# Editing a nanobody against a Glycomyces SnoaL-like enzyme

The starting design is a 119-residue nanobody that lays its three CDR loops against a helix and neighbouring strand of its target, a predicted SnoaL-like aldol condensation-catalyzing enzyme from Glycomyces.

Target sequence: MTTDKKQIIRTALAELFGSGGTDALEPYLKDDFTDRGPGIVASGKDEWLEAVRRIPAADMKIEIRLLLEDGDHVTMLSRRWLPWAGHWIAAADVWRFEGDRIAEHVEVFQPIPEDAAAPVPHSLMP

Starting nanobody: QVQLQESGGGLVQSGGSLRLSCAASRNNFEPGFMGWYRQAPGNQRELVASILDNGGTKYVDSVKGRFTISRDIAENTVYLQMNSLNPEDTAVYYCKGAFWGRDTLSDYWGKGTQVTVSS

Here is the predicted structure of the unmutated complex.
């Protein structure tokens, strides 16, 4: 039986943005799972679960531009609405699996300029 | 756009049962998350039960063993079977869905259906 890594991520996102819950993702996180990014930096599954509960994820929006699986990695490019900031971001996320469990997540993002006349919109999500 | 339509609310005596339904108006959206929330007067809206596209379910502790969430994928409908109702279950019940279009996850709320449990 082959793990559908992209579907694991899609189900987790739907729960997170639907209710803020993490039940779908939690069994797939390794105990020593690490998260590195501007919003969450966590060493260990329990630390990550605690941190994500403080984010009002059910009020966020997500538009996926790319979701790719290659080997042990799932990579996503997306736009996300951040209600606390009042603007969109362009975000890249990489999940690295070890077997059928997630070992690592890395996120980078940039705000998307609100003014279409801005000299240089950020390149990830025009 | 997805429209969510609740039905099945009403007045019931303590110990009774009701079955709530929430039908989605479009079949080309995939429901990633469907959930029932409730709001009693003076309280915040709380999640009661949810179901994910992988079949996973979640319940608030006060309804475990009494309420069952299920769905009919073909009819794009989610149900909440509510057994052994008590007056503390009295609330407006709302359906919420998070649906995948092609690449966008979008949230939709129903208008709510009143459930009243008399003593």
């Amino acid at each position: 039986m082959t793990t559908d890594k992209k579907q694991i991520i899609r189900t987790a996102l739907a729960e997170l943005f639907g209710s803020g819950g993490t039940d779908a993702l939690e069994p797939y996180l390794k105990d020593d799972f690490t998260d590195r990014g501007p919003g969450i930096v966590a060493s260990g599954k329990d630390e990550w679960l605690e941190a994500v509960r403080r984010i009002p994820a059910a009020d966020m929006k997500i538009e996926i531009r790319l979701l790719l699986e290659d080997g042990d990695h799932v990579t996503m490019l997306s736009r996300r609405w951040l209600p606390w900031a009042g603007h969109w971001i362009a975000a890249a996320d990489v999940w690295r699996f070890e077997g059928d469990r997630i070992a690592e997540h890395v996120e980078v993002f940039q705000p998307i300029p609100e003014d279409a006349a801005a000299p240089v919109p950020h390149s990830l999500m025009p | 756009q997805v429209q969510l339509q609740e039905s099945g609310g009403g007045l019931v005596q303590s110990g009774g049962s009701l079955r709530l339904s929430c039908a989605a108006s479009r079949n080309n959206f995939e429901p990633g998350f469907m959930g029932w929330y409730r709001q009693a007067p003076g309280n915040q809206r709380e999640l009661v039960a949810s179901i994910l596209d992988n079949g996973g379910t979640k319940y608030v502790d006060s309804v475990k063993g009494r309420f069952t969430i299920s769905r009919d994928i073909a009819e794009n409908t989610v149900y909440l079977q509510m057994n052994s109702l008590n007056p503390e279950d009295t609330a407006v019940y709302y359906c919420k869905g998070a649906f995948w279009g092609r690449d966008t996850l979008s949230d939709y709320w129903g208008k709510g259906t009143q459930v009243t449990v008399s003593s």

Numbering is sequential along each chain, not by an antibody scheme. In CDR1, Phe33 rests on target Ala14, Gly18 and Ser19. CDR2 meets target Gln7, Thr11 and Glu15, while Trp100 and Leu105 of CDR3 span helix and strand. Every structure and outcome here is a computed prediction, not a laboratory measurement. Each round edits the template, meaning the best design so far.

## Round 1: F33Y+D53S

Phe33 covers target Ala14, Gly18 and Ser19, and Asp53 hydrogen-bonds to target Gln7 and Thr11. The pair is a predicted loss for binding. Tyr33 leaves target Ala14, and Ser53 keeps only the bond to target Thr11; either change could be responsible.

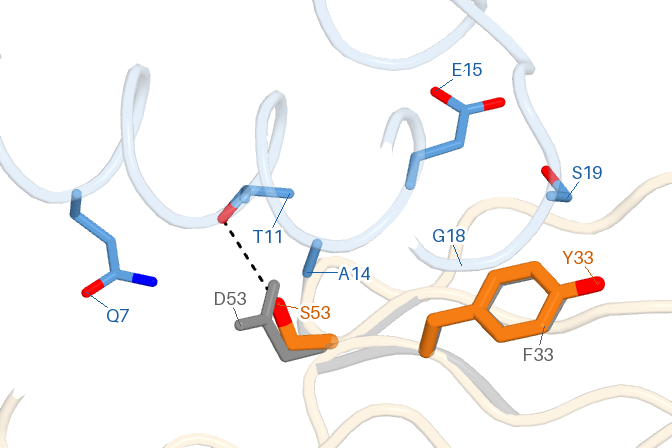
F33Y+D53S, with old side chains gray, new ones orange, and target residues including Gln7, Thr11 and Ala14 blue. These views use one predicted model apiece and draw its polar contacts as dashes; the text counts only contacts that most of the models share.

## Round 2: A98E+L105G

Ala98 grazes target Ala14 and Gly18, while Leu105 lies against target Ala14, Phe17 and Ile62. The prediction classes this mutant as strongly affinity-reducing. No reliable pose emerges, plausibly because a nonpolar patch loses its leucine partner and faces a charge.

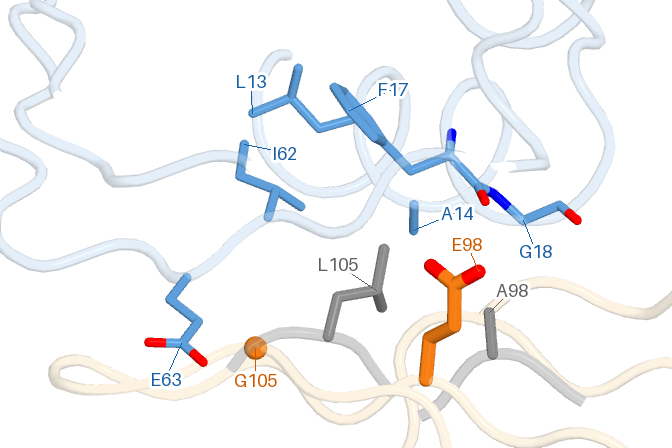
A98E+L105G beside target Ala14, Phe17 and Ile62.

## Round 3: A98G+W100F

Ala98 sits near target Ala14, and Trp100 contacts target Arg10, Leu13 and Ile64. Against the template, modelled binding is far worse. The nanobody cannot be placed with confidence; the smaller side chains may leave the interface underfilled.

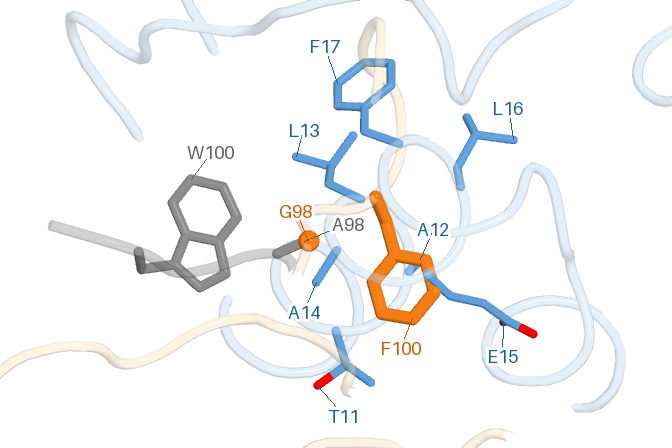
A98G+W100F, laid onto the template's pose, near target Leu13 and Ala14.

## Round 4: L52F+K58S

Leu52 leans on target Glu15, and Lys58 just reaches target Asp23. The expectation is that these edits greatly weaken binding. The pose becomes uncertain, so contacts cannot tell whether added bulk or lost charge matters more.

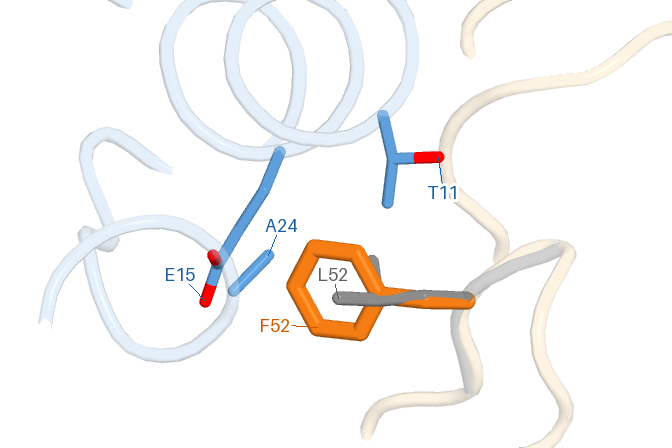
L52F, laid onto the template's pose, near target Thr11, Glu15 and Ala24.

## Round 5: D107T

Asp107 brushes target Phe17 and Ala58. The edited binder is predicted to outperform the template, and replaces it. Thr107 itself makes little contact, but binder Lys96 gains hydrogen bonds to the backbone of target Phe17 and Ala58. Removing a nearby negative charge may free the lysine for these partners. Binder Leu47 also meets target Ser19, although binder Asp103 and Thr104 give up contacts with the strand.

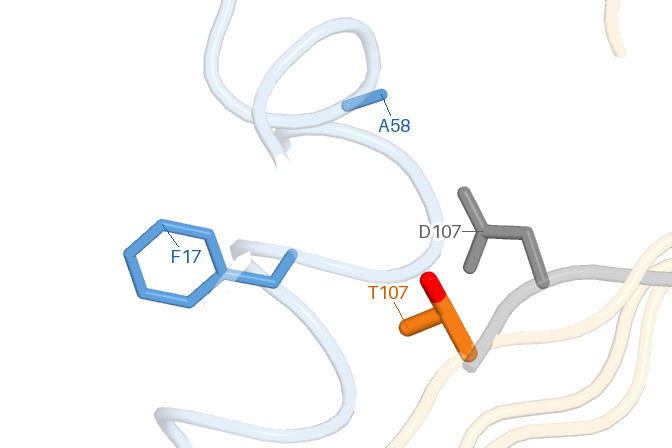
D107T beside target Phe17 and Ala58.

## Round 6: F33Y

Phe33 still covers target Ala14, Gly18 and Ser19. The predicted effect of F33Y is to reduce binding. Tyrosine keeps those partners, but binder Leu47 parts from target Ser19, suggesting that the added hydroxyl fits poorly.

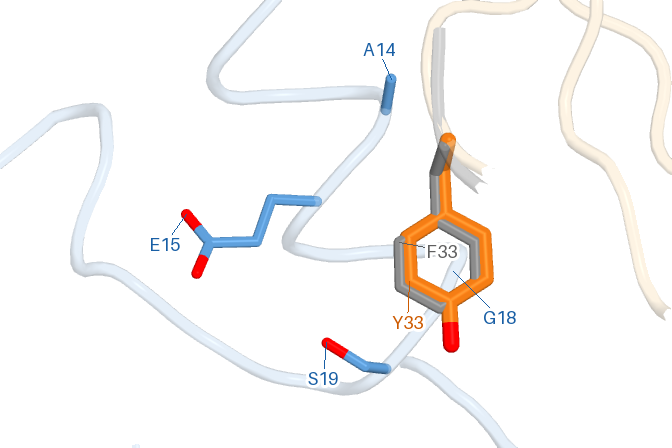
F33Y beside target Ala14, Gly18 and Ser19.

## Round 7: W100D

Trp100 lies across target Arg10, Leu13 and Ile64 and hydrogen-bonds to that arginine's backbone. W100D is a loss for computed binding. Asp100 finds no lasting partner, and binder Asp53 and Ala98 lose packing. Despite the nearby arginine, a negative charge apparently cannot replace a broad ring.

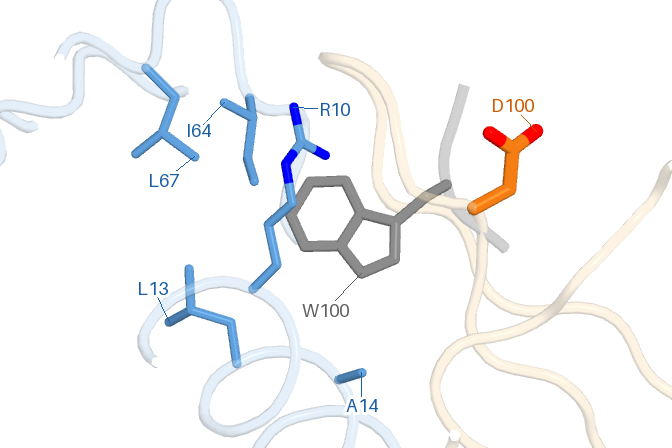
W100D beside target Arg10, Leu13 and Ile64.

## Round 8: L52G+L105M

Leu52 touches target Thr11 and Glu15, and Leu105 touches target Leu13, Ala14 and Ile64. This mutant is modelled as affinity-reducing. Gly52 loses contact, while Met105 leaves target Leu13 but forms a backbone hydrogen bond with target Ile64. New salt bridges, from binder Glu30 and Lys58 to target Arg10 and Glu15 respectively, seem not to repay the lost packing.

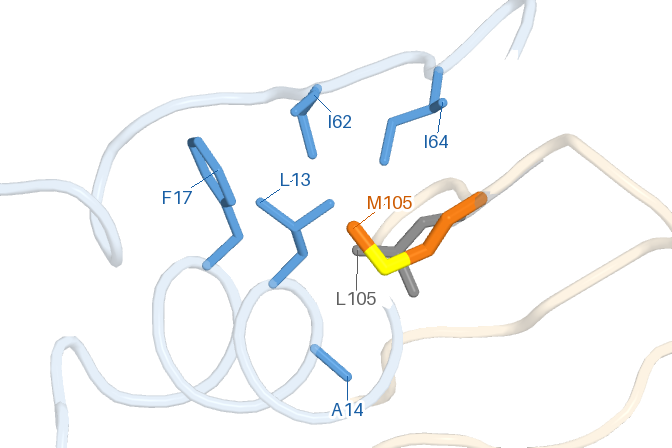
L105M beside target Leu13, Ala14 and Ile64.

## Round 9: F33R+W100Y+T104L+L105V

Phe33, Trp100 and Leu105 line the target helix, and Thr104 bonds to the backbone of target Ile64. Predicted binding comes out far worse than the template's. There is no dependable pose; altering three packing residues probably removes too much nonpolar contact, though no single edit can be blamed.

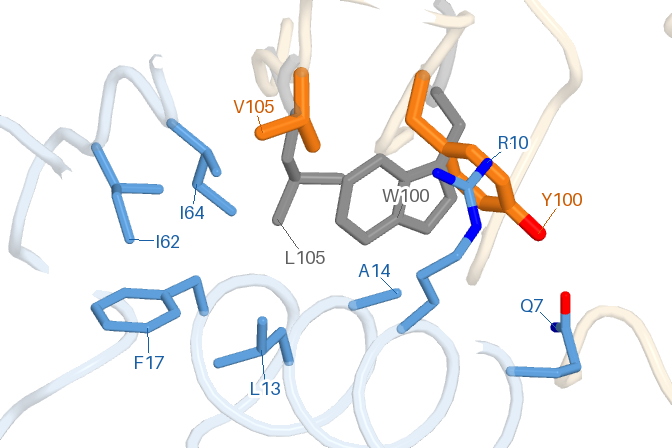
W100Y+L105V, laid onto the template's pose, near target Arg10, Leu13 and Ile64.

## Round 10: L52A

Leu52 rests against target Thr11 and Glu15. L52A is expected to weaken binding sharply. Ala52 makes no steady contact, and binder Ala98 and Trp100 lose interactions with the helix, so leucine may brace the wider interface. The contacts do not settle why round 8, with glycine here, suffers less.

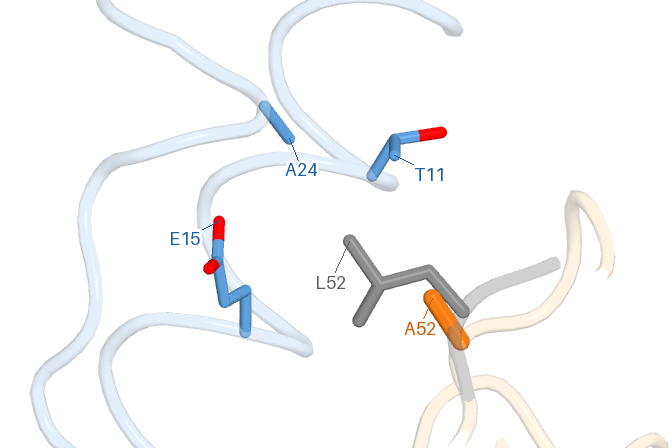
L52A beside target Thr11, Glu15 and Ala24.

## Round 11: L52Y

The same leucine, against target Thr11 and Glu15, becomes tyrosine. In the prediction, this binder badly underperforms the template. Tyr52 hydrogen-bonds to target Glu15 but leaves target Thr11, and binder Lys96 loses contacts with target Phe17 and Gly18. With both smaller and larger residues faring poorly, the site appears to select for leucine's shape.

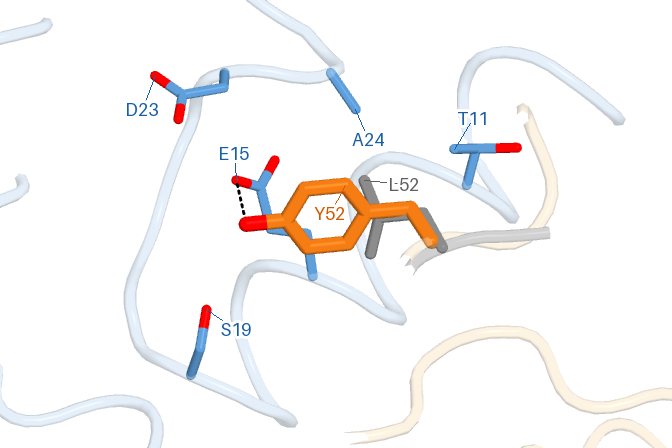
L52Y beside target Thr11, Glu15 and Asp23.

## Round 12: K58R+T107L

Lys58 skims target Gly21 and Asp23, and Thr107 skims target Phe17. What this variant does to modelled binding is improve it, and it becomes the template. Arg58 forms a salt bridge with target Asp23, and Leu107 settles against target Phe17. Both the charge pairing and the added nonpolar contact could contribute.

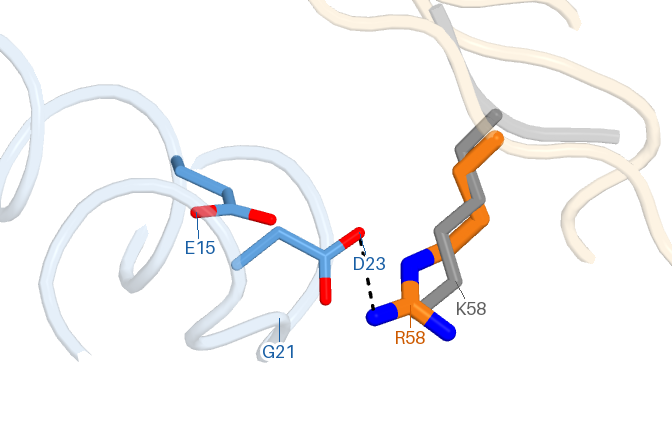
K58R beside target Glu15, Gly21 and Asp23.

## Round 13: G32D

Gly32 lightly touches target Ala14. G32D is a predicted loss for binding. Asp32 adds no real contact, and although binder Gly101 gains a bond to target Arg10, binder Asp53 loses its bonds to target Gln7 and Thr11. Repulsion between the two aspartates is one possible cause.

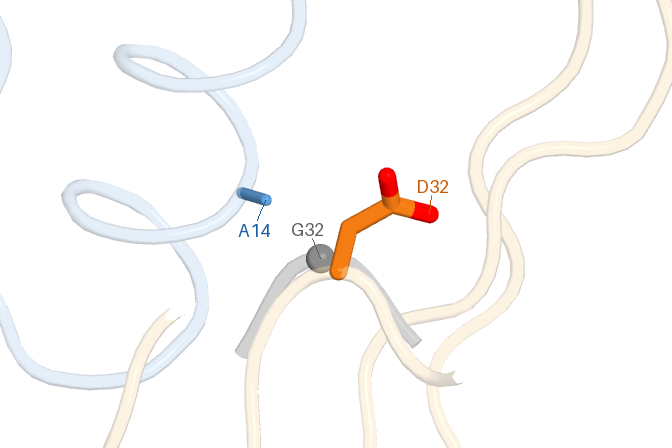
G32D beside target Ala14.

## Round 14: L52K+T57V+R58S+L105M

Leu52 contacts target Thr11 and Glu15, Thr57 has no steady partner, Arg58 pairs with target Asp23, and Leu105 spans helix and strand. The computed verdict is strongly affinity-reducing. The pose shifts, the salt bridge disappears, Lys52 leaves target Thr11, and Met105 leaves target Leu13 and Ile62. Binder Asp53 also loses its bonds, so the damage is probably cumulative.

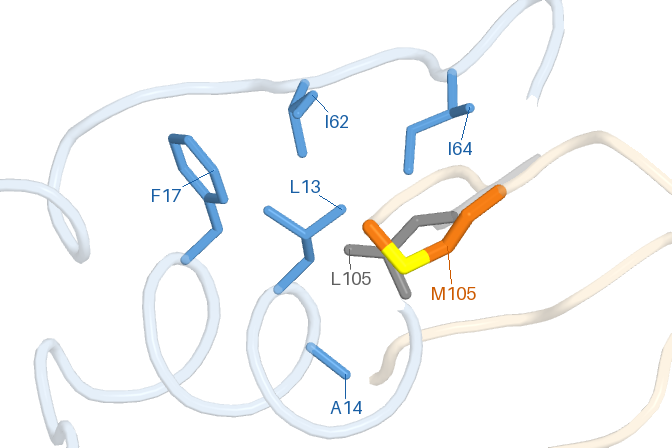
L105M beside target Leu13, Ile62 and Ile64.

## Round 15: K96R+R102L+T104N+S106T

Lys96 bonds to the backbone of target Phe17, Gly18 and Ala58, and Arg102 uses its own backbone to bond to target Arg10. Thr104 grazes target Ile64, while Ser106 has no lasting contact. Against the template, predicted binding is better, and all four edits are kept.

Arg96 and Leu102 preserve the existing bonds, Asn104 bonds to the backbone of target Ile64, and binder Asp103 gains a salt bridge with target Arg10 and contact with target Leu67. Removing the positive charge at binder position 102 may ease this approach, but no edit is tested alone.

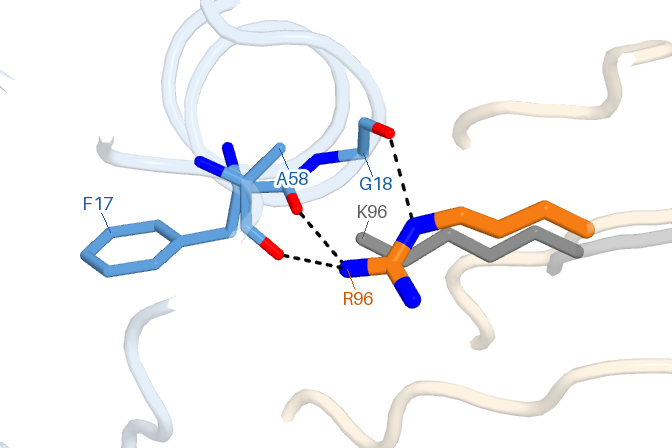
K96R beside target Phe17, Gly18 and Ala58.

## Round 16: A98L+N104L

Ala98 sits on target Ala14, and Asn104 bonds to the backbone of target Ile64. The expectation is that the pair weakens binding. Leu98 additionally reaches target Phe17 and Gly18, but binder Leu105 and Leu107 lose that phenylalanine, and Leu104 lacks the hydrogen bond. The larger residue at 98 may simply displace its neighbours.

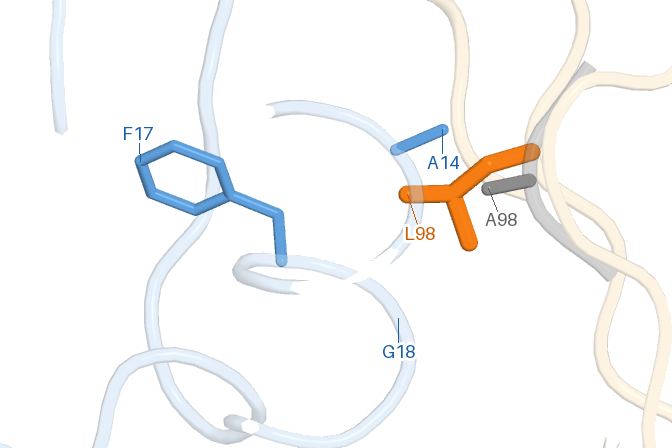
A98L beside target Ala14, Phe17 and Gly18.

## The resulting design: K58R+K96R+R102L+T104N+S106T+D107L

The best design is that of round 15, which builds on rounds 5 and 12. Its interface is confidently modelled, and its predicted binding is far better than the starting design's.

Final nanobody: QVQLQESGGGLVQSGGSLRLSCAASRNNFEPGFMGWYRQAPGNQRELVASILDNGGTRYVDSVKGRFTISRDIAENTVYLQMNSLNPEDTAVYYCRGAFWGLDNLTLYWGKGTQVTVSS

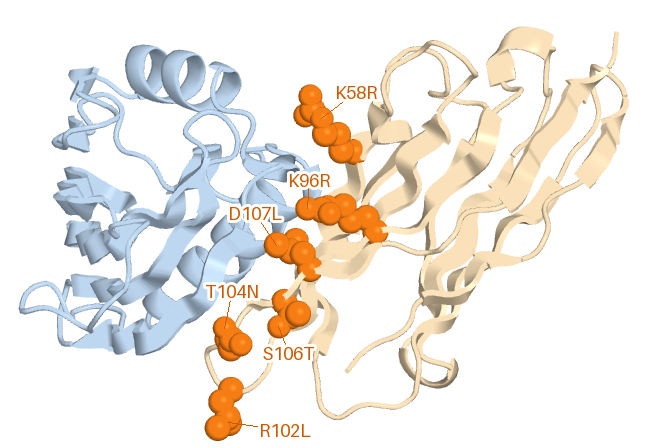
The final complex, with the target pale blue, the binder pale orange, and side chains that differ from the start as orange spheres.

## What this target wants

The predictions favor a closely fitted nonpolar core. On the binder, this means phenylalanine at 33 over target Ala14, Gly18 and Ser19, leucine at 52 against target Thr11 and Glu15, and a small alanine at 98. Tryptophan at 100 and leucine at 105 span helix and strand, with leucine at 107 beside target Phe17.

Around that core, they favor matched polar groups: binder Asp53 for target Gln7 and Thr11, binder Arg58 for target Asp23, binder Asp103 for target Lys6 and Arg10, and binder Arg96 and Asn104 for the target backbone. Several of these are supported only as parts of combined edits.

They disfavor aspartate at binder positions 32, 100 and 107, a hydroxyl on the ring at 33, and shrinking or enlarging residue 52. Every combination that alters binder Ala98 or Leu105 also fares worse. Above all, they favor new contacts that leave the core packing intact.